# Fitting a nanobody to a DUF5678 domain-containing protein

The surface this nanobody covers on a DUF5678 domain-containing protein is mostly helical, with a short strand and nearby loop residues. It mixes aromatic and aliphatic side chains with polar and charged ones.

Target sequence: MSKEEIVKKNLDLHAEFMRYAFEHPGVFDQIPKGATLVILPDDEPELYKENLKVVEAQKAKGLPVVIVRMQVPKPVVPSLEVVGA

Starting nanobody: QVQLVESGGGLVQPGGSLRLSCAASGFTFSPYTPDYMGWFRQAPGQGLEAVAAILSNDGSTYYADSVKGRFTISRDNSKNTLYLQMNSLRAEDTAVYYCAAFRIDLRNPYALEIYWGQGTLVTVSS

Co-folded model of the target and the binder:
């Protein structure tokens, strides 16, 4: 996975997390000031491994880290159903 | 060095208005990164509550249910400043208000960096 792909995918993940967090009060209560926030995408194994390295590096330094587990956002694809035919 | 400096807090009567400002330095708002900036508040003895946010790339805004219709988040890119217009203030809006920026450093794109201002006190009292 190229660095450009990592940047793009992580930006998309962080944007989606922030949308969720602002729609759900209280999520930020779990985030200590000064913590690094790392998203581990369950449906992107290669990105998961890259981001996990940051978690391990922060833990080794004794620095606070918050892990967010989520899936990569997918396009909304509507499903149509005709009734009464 | 990223810095966020809030201003505009003070004492106001119920039903009144205040406008908070958050001057950012050490970075500029970019349409190429989906960074968030937002306002958070903490009342005495309570946790931190997200109040409002604006996404830098498309200008999408989000509000806590408790402030919808009364508060408006906005930004002025020419001044690198985030605003919160607070109208119809209530006693329960009394809190320290913090500006925050949530950014990805392109040199370390694996993590989100969170920057906080020092806070500005808003007191809503008769």
């Amino acid at each position: 996975m190229s660095k450009e792909e990592i940047v793009k995918k992580n930006l998309d993940l962080h944007a989606e997390f922030m949308r969720y967090a602002f729609e759900h009060p209280g999520v930020f209560d779990q985030i200590p000031k000064g913590a690094t926030l790392v998203i581990l995408p369950d449906d992107e194994p290669e990105l998961y491994k890259e981001n996990l390295k940051v978690v391990e590096a922060q833990k080794a330094k004794g620095l606070p880290v918050v892990i967010v587990r989520m899936q990569v956002p997918k396009p909304v694809v509507p499903s149509l159903e005709v009734v009464g035919a | 060095q990223v810095q966020l400096v809030e201003s505009g807090g003070g004492l106001v009567q119920p039903g009144g208005s205040l406008r908070l400002s958050c001057a950012a330095s050490g970075f500029t708002f970019s349409p190429y990164t989906p960074d968030y900036m937002g306002w958070f508040r903490q009342a005495p003895g309570q946790g931190l509550e997200a109040v409002a946010a604006i996404l830098s790339n498309d200008g999408s805004t989000y509000y806590a249910d408790s402030v919808k219709g009364r508060f408006t988040i906005s930004r002025d890119n020419s001044k690198n400043t985030l605003y919160l217009q607070m109208n119809s203030l209530r006693a329960e809006d009394t809190a320290v208000y913090y500006c925050a920026a949530f950014r990805i450093d392109l040199r370390n794109p694996y993590a989100l960096e969170i920057y906080w201002g020092q806070g500005t006190l808003v007191t809503v009292s008769s």

Every structure and binding effect described here is computed, not measured. Residues are numbered sequentially along each chain, without an antibody numbering scheme. Each variant makes substitutions in the current lead, the best nanobody so far.

## I104L

Changing isoleucine to leucine at position 104, in the binder's third binding loop (CDR3), leaves computed binding about level. Both isomers rest against target L11 and H14, and leucine also reaches N10. The added contact brings no clear benefit, so the starting design remains the current lead.

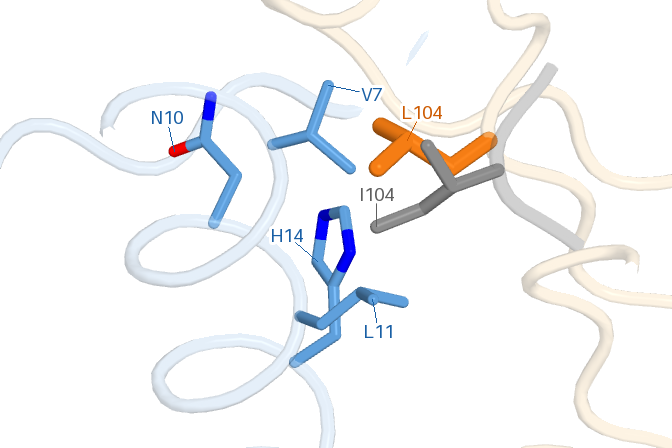
I104L beside target V7, N10, L11 and H14, with the old side chain gray, the new one orange and target residues blue. Throughout, dashed lines are the polar contacts of just the one model drawn; the description keeps to bonds found in a majority of the models.

## Y32S, A53F and L112Q

This variant, with a substitution in each CDR, comes out behind in the prediction and is dropped. In the current lead, Y32 has no steady partner, A53 touches target F22, and L112 lies against target H14 and L37, sharing a backbone hydrogen bond with the latter. The variant cannot be placed reliably on the target, so its contacts are unknown. Crowding at 53 and polarity at 112 are both plausible costs.

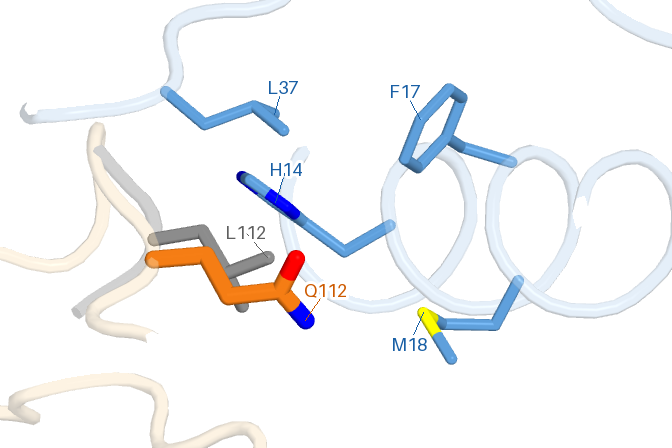
L112Q with target H14, F17, M18 and L37.

## L106I

With L106I in CDR3, the design ranks about the same. Leucine sits against target V7, whereas isoleucine, branched closer to the backbone, only grazes K3 and V7. Elsewhere, binder I104 picks up target N10 and binder A111 picks up target V54, perhaps compensating. L106 stays.

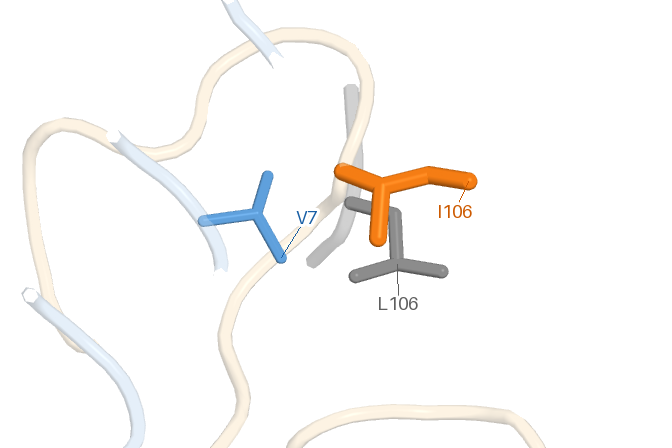
L106I next to target V7.

## A111S and L112M

Together, A111S and L112M in CDR3 raise computed binding. Serine, like alanine, only brushes target H14, V54 and the strand from T36 to V38. Methionine keeps leucine's contacts with target H14 and L37, including the backbone hydrogen bond, while binder Y62 stops packing against target R19.

A flexible methionine may fit better between helix and strand, but the contacts do not explain the gain or show which substitution provides it. Both enter the current lead.

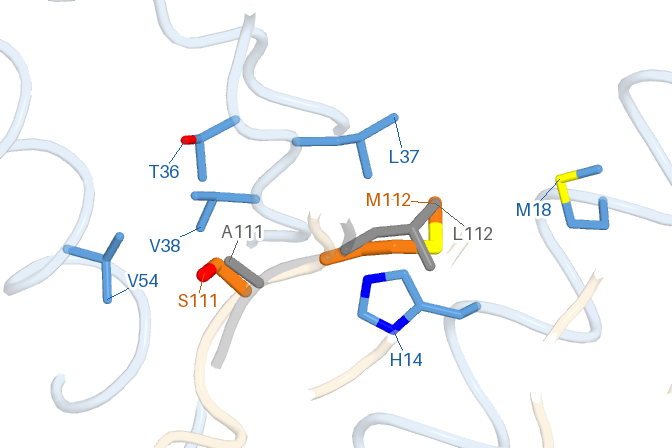
L112M and A111S among target H14, M18, T36, L37, V38 and V54.

## I104S

Serine at CDR3 position 104 comes out even in the prediction and is not kept. It trades isoleucine's packing against target L11 and H14 for a hydrogen bond to H14, while binder L48 and I114 gain contact with target P25 and F28, respectively. Taken with I104L, this suggests a tolerant position, as histidine accepts either nonpolar packing or a polar partner.

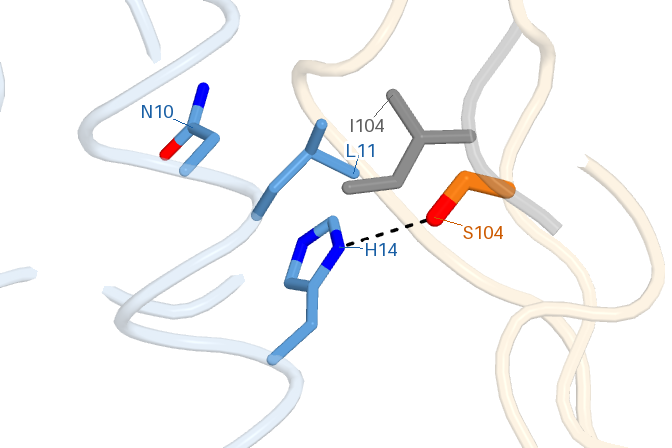
I104S with target N10, L11 and H14.

## F102Y

The F102Y variant is expected to be a weaker binder. This CDR3 phenylalanine spans target M18 and F28, but tyrosine keeps only M18, although binder I114 now meets target F28. The added hydroxyl probably suits this nonpolar patch poorly, since burying it without a hydrogen-bond partner is costly. F102 is retained.

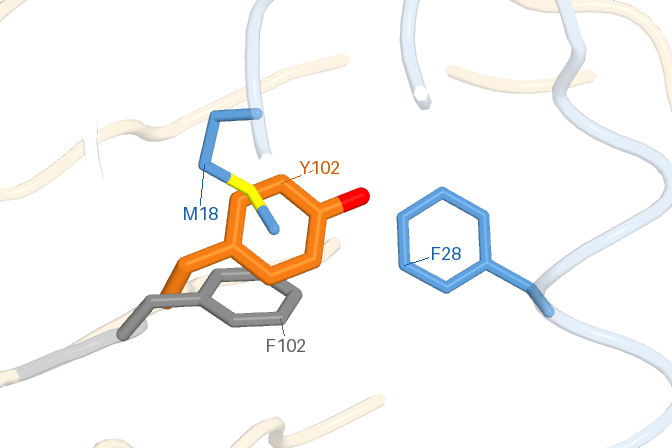
F102Y beside target M18 and F28.

## S111E

Glutamate at CDR3 position 111 ranks worse than serine. The longer side chain makes real contact with target V54, which serine only skims, yet bringing a charge against a nonpolar valine may cost more than that contact returns. The current lead keeps S111.

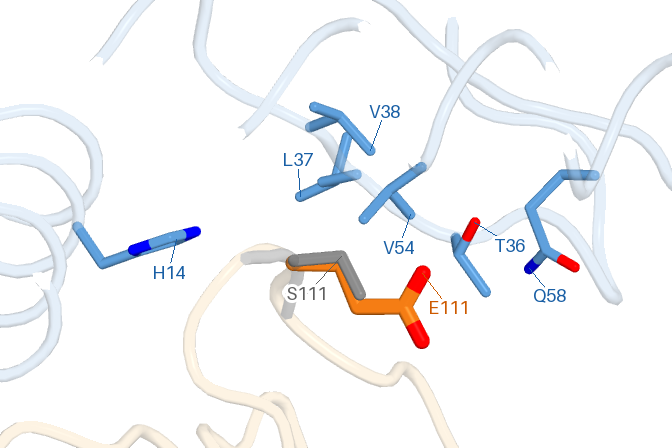
S111E with target H14, T36, L37, V38, V54 and Q58.

## Y110V

Y110V, also in CDR3, comes out ahead in the prediction. Tyrosine leans on target I6, E50 and V54; valine meets N51 and V54, and its backbone hydrogen-bonds to H14. New hydrogen bonds also join the binder's P109 backbone to target H14 and binder Y62 to the target's F22 backbone, while binder I114 gains target F28. The smaller side chain may let the loop settle closer. This variant becomes the current lead.

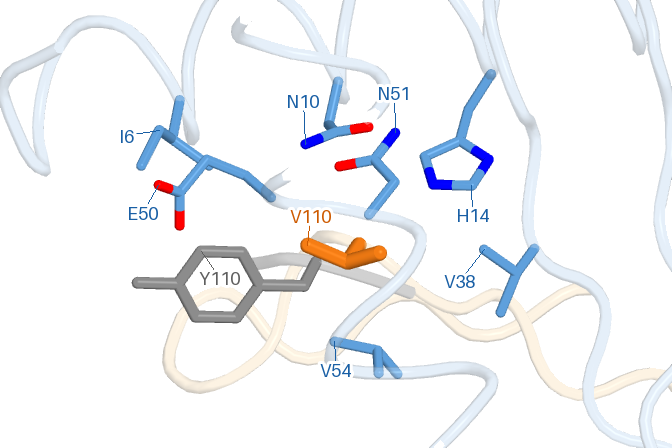
Y110V among target I6, N10, H14, E50, N51 and V54.

## Y62A

Trimming CDR2's Y62 to alanine makes little difference to computed binding. Alanine still touches target F22 but cannot form tyrosine's hydrogen bond to that residue's backbone, and binder Y36 and F40 lose touch with F22. These interactions appear dispensable here. The current lead is unchanged.

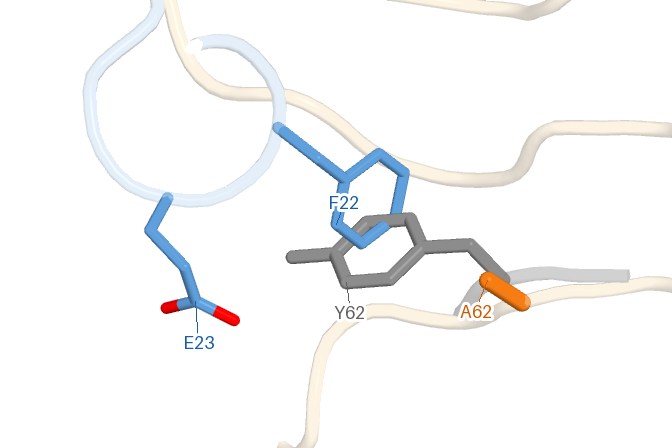
Y62A near target F22 and E23.

## Y62N

Asparagine at the same position ranks alongside the current lead and is not adopted. Contact with target F22 again survives without the hydrogen bond, while binder Y36 loses its own F22 contact. Aromatic, tiny and polar side chains thus fare similarly at 62.

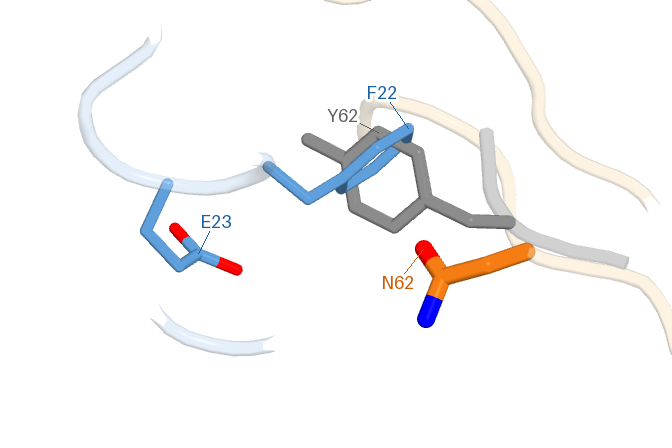
Y62N near target F22 and E23.

## N108P

With N108P in CDR3, the nanobody is expected to be a stronger binder. Asparagine has no lasting target contact, whereas proline rests on target I6. The surrounding loop rearranges: binder L106 meets target V7, binder P109 shifts from target V7 to K53 and V54, and the backbones of P109 and V110 give up their hydrogen bonds to target H14.

Proline adds nonpolar surface and restricts the backbone, which may favor a loop shape whose packing outweighs the lost bonds. P108 is carried forward.

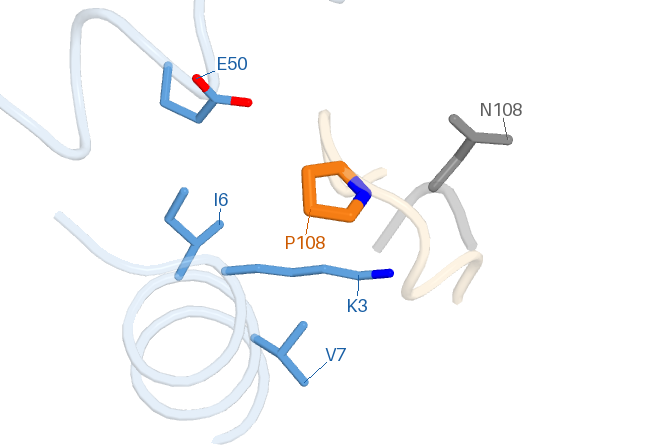
N108P with target K3, I6, V7 and E50, the old binder superimposed on the new pose.

## S30T and I114F

Pairing S30T in CDR1 with I114F in CDR3 sends computed binding sharply down. Neither residue at 30 steadily touches the target. F114 keeps isoleucine's contacts with target F28 and I31 and adds L37, and binder F102 gains target F22. However, binder L106, S111 and M112 lose target V7, V54 and F17, respectively.

The bulky ring may displace the rest of CDR3, though its effect is not separated from that of S30T. Both are discarded.

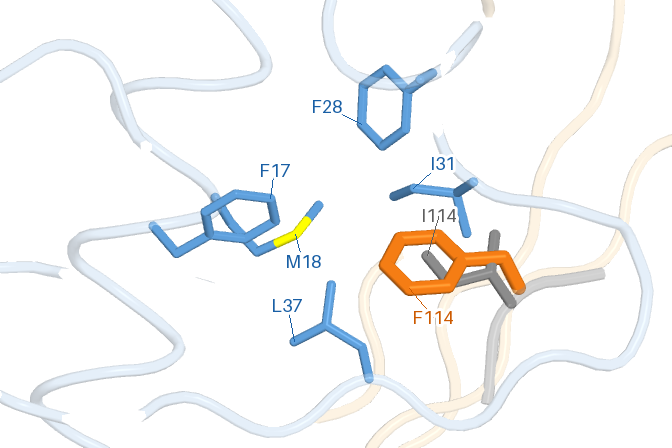
I114F among target F17, M18, F28, I31 and L37.

## P34S, N57S and D105T

This combination scores above the current lead and replaces it. In CDR1, S34 keeps only a trace of proline's contact with target L11. Positions 57 in CDR2 and 105 in CDR3 have no steady target contact before or after. The contacts therefore leave the gain unexplained; altered loop shape or charge could contribute, and no single substitution can be credited.

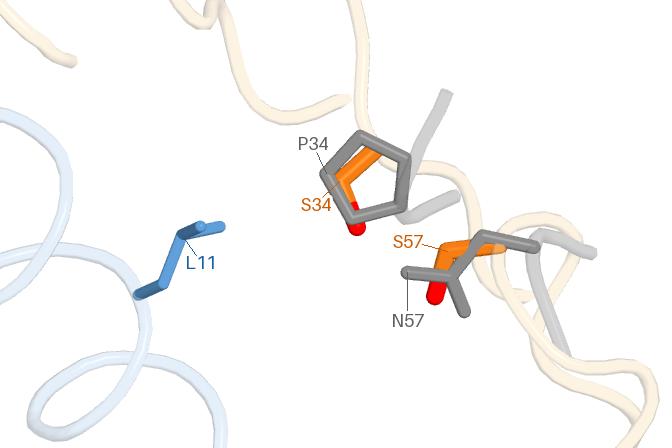
P34S and N57S, with target L11.

## Y62L, F102M and P108M

The variant carrying Y62L, F102M and P108M falls far behind in the prediction and is set aside. In CDR2, L62 adds target M18 and R19 to the existing F22 contact. In CDR3, M102 holds target M18 but loses F28, and M108 keeps target K3 and I6 but exchanges V7 for E50. Binder V110 gains target V7, while binder Y36 and F40 lose target F22, and F40 also loses target P25.

Replacing rigid rings with flexible chains may loosen the fit, but the individual effects cannot be separated.

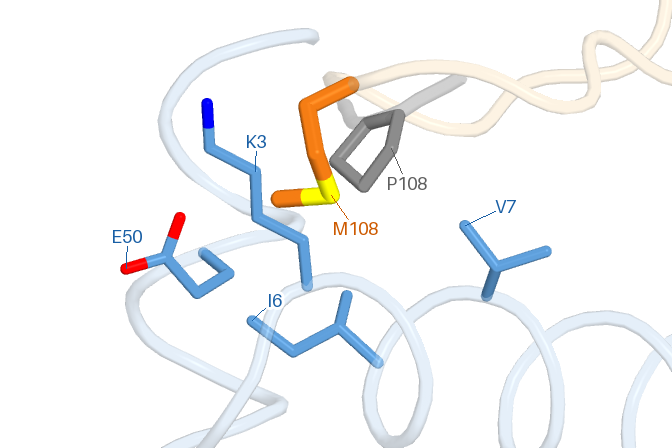
P108M beside target K3, I6, V7 and E50.

## V110Y

Restoring tyrosine at CDR3 position 110 scores below the current lead. Valine here touches only target N10, and tyrosine adds I6, V7 and E50. Yet binder P108 loses target K3, I6 and V7, suggesting competition for the same surface. Valine stays, having now outranked tyrosine both with and without P108.

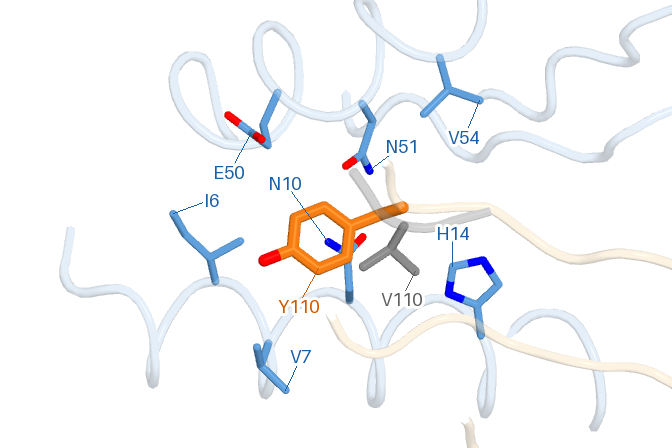
V110Y among target I6, V7, N10, H14, E50 and V54.

## F102M, P108V and S111G

With these CDR3 substitutions, the design ranks far worse, and none is kept. M102 retains target M18 and F28 this time, V108 keeps target K3 and I6 but loses V7, and G111 leaves target V54 and only grazes T36 and L37. Target V7 gains binder V110 but loses binder L106, and binder E113 loses its hydrogen bond to target T36.

Removing proline and adding glycine could make the loop too flexible, although F102M may also contribute.

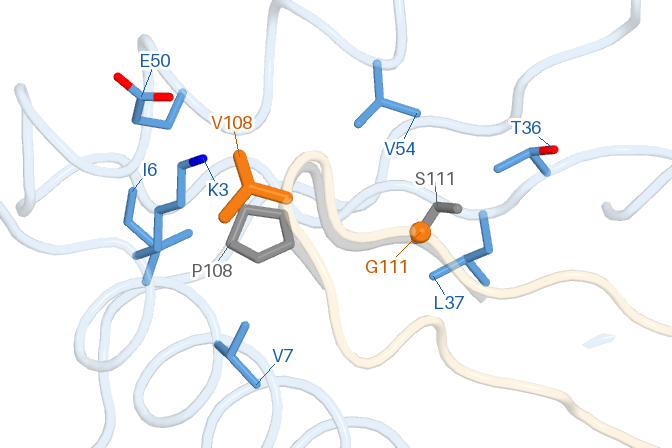
P108V and S111G with target K3, I6, V7, T36, L37, E50 and V54.

## What this target wants from a binder

The best design carries P34S, N57S, D105T, N108P, Y110V, A111S and L112M. It ranks far better than the start, with a confidently predicted interface.

Final nanobody: QVQLVESGGGLVQPGGSLRLSCAASGFTFSPYTSDYMGWFRQAPGQGLEAVAAILSSDGSTYYADSVKGRFTISRDNSKNTLYLQMNSLRAEDTAVYYCAAFRITLRPPVSMEIYWGQGTLVTVSS

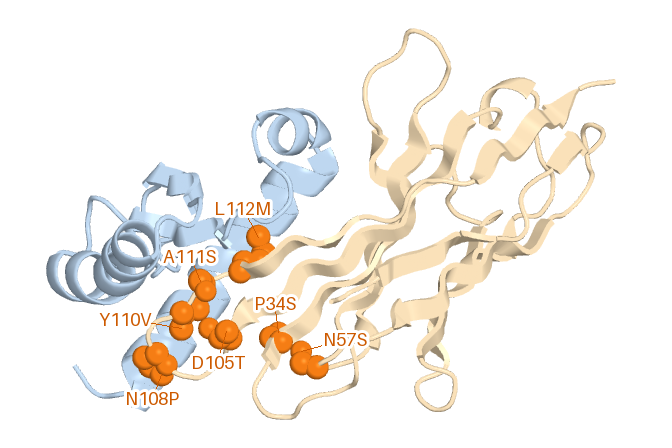
The final complex, with the target pale blue, the binder pale orange and side chains that differ from the start as orange spheres.

The predictions favor nonpolar cover for target M18, F22, P25, F28 and I31, supplied by binder Y36, A53, F102 and I114 together with framework F40, L48, A50 and W116. Phenylalanine is preferred to tyrosine at 102, whereas binder positions 62 and 104 tolerate varied chemistry.

Along the target's strand, the favored design pairs the backbone of a hydrophobic M112 with target L37 and hydrogen-bonds E113 to target T36, with a small, uncharged serine at 111. Against the helices bearing target I6, V7, N10 and V54, it places an aliphatic residue at 106, prolines at 108 and 109, and a compact valine at 110.

The predictions disfavor tyrosine at 102 or 110 and glutamate at 111. With less certainty, because these changes come only in combinations, they also argue against phenylalanine at 53 or 114, methionine at 102, glycine at 111, glutamine at 112 and replacing P108. Overall, they favor side chains that let the whole of CDR3 fit over larger ones that gain contacts at their neighbors' expense.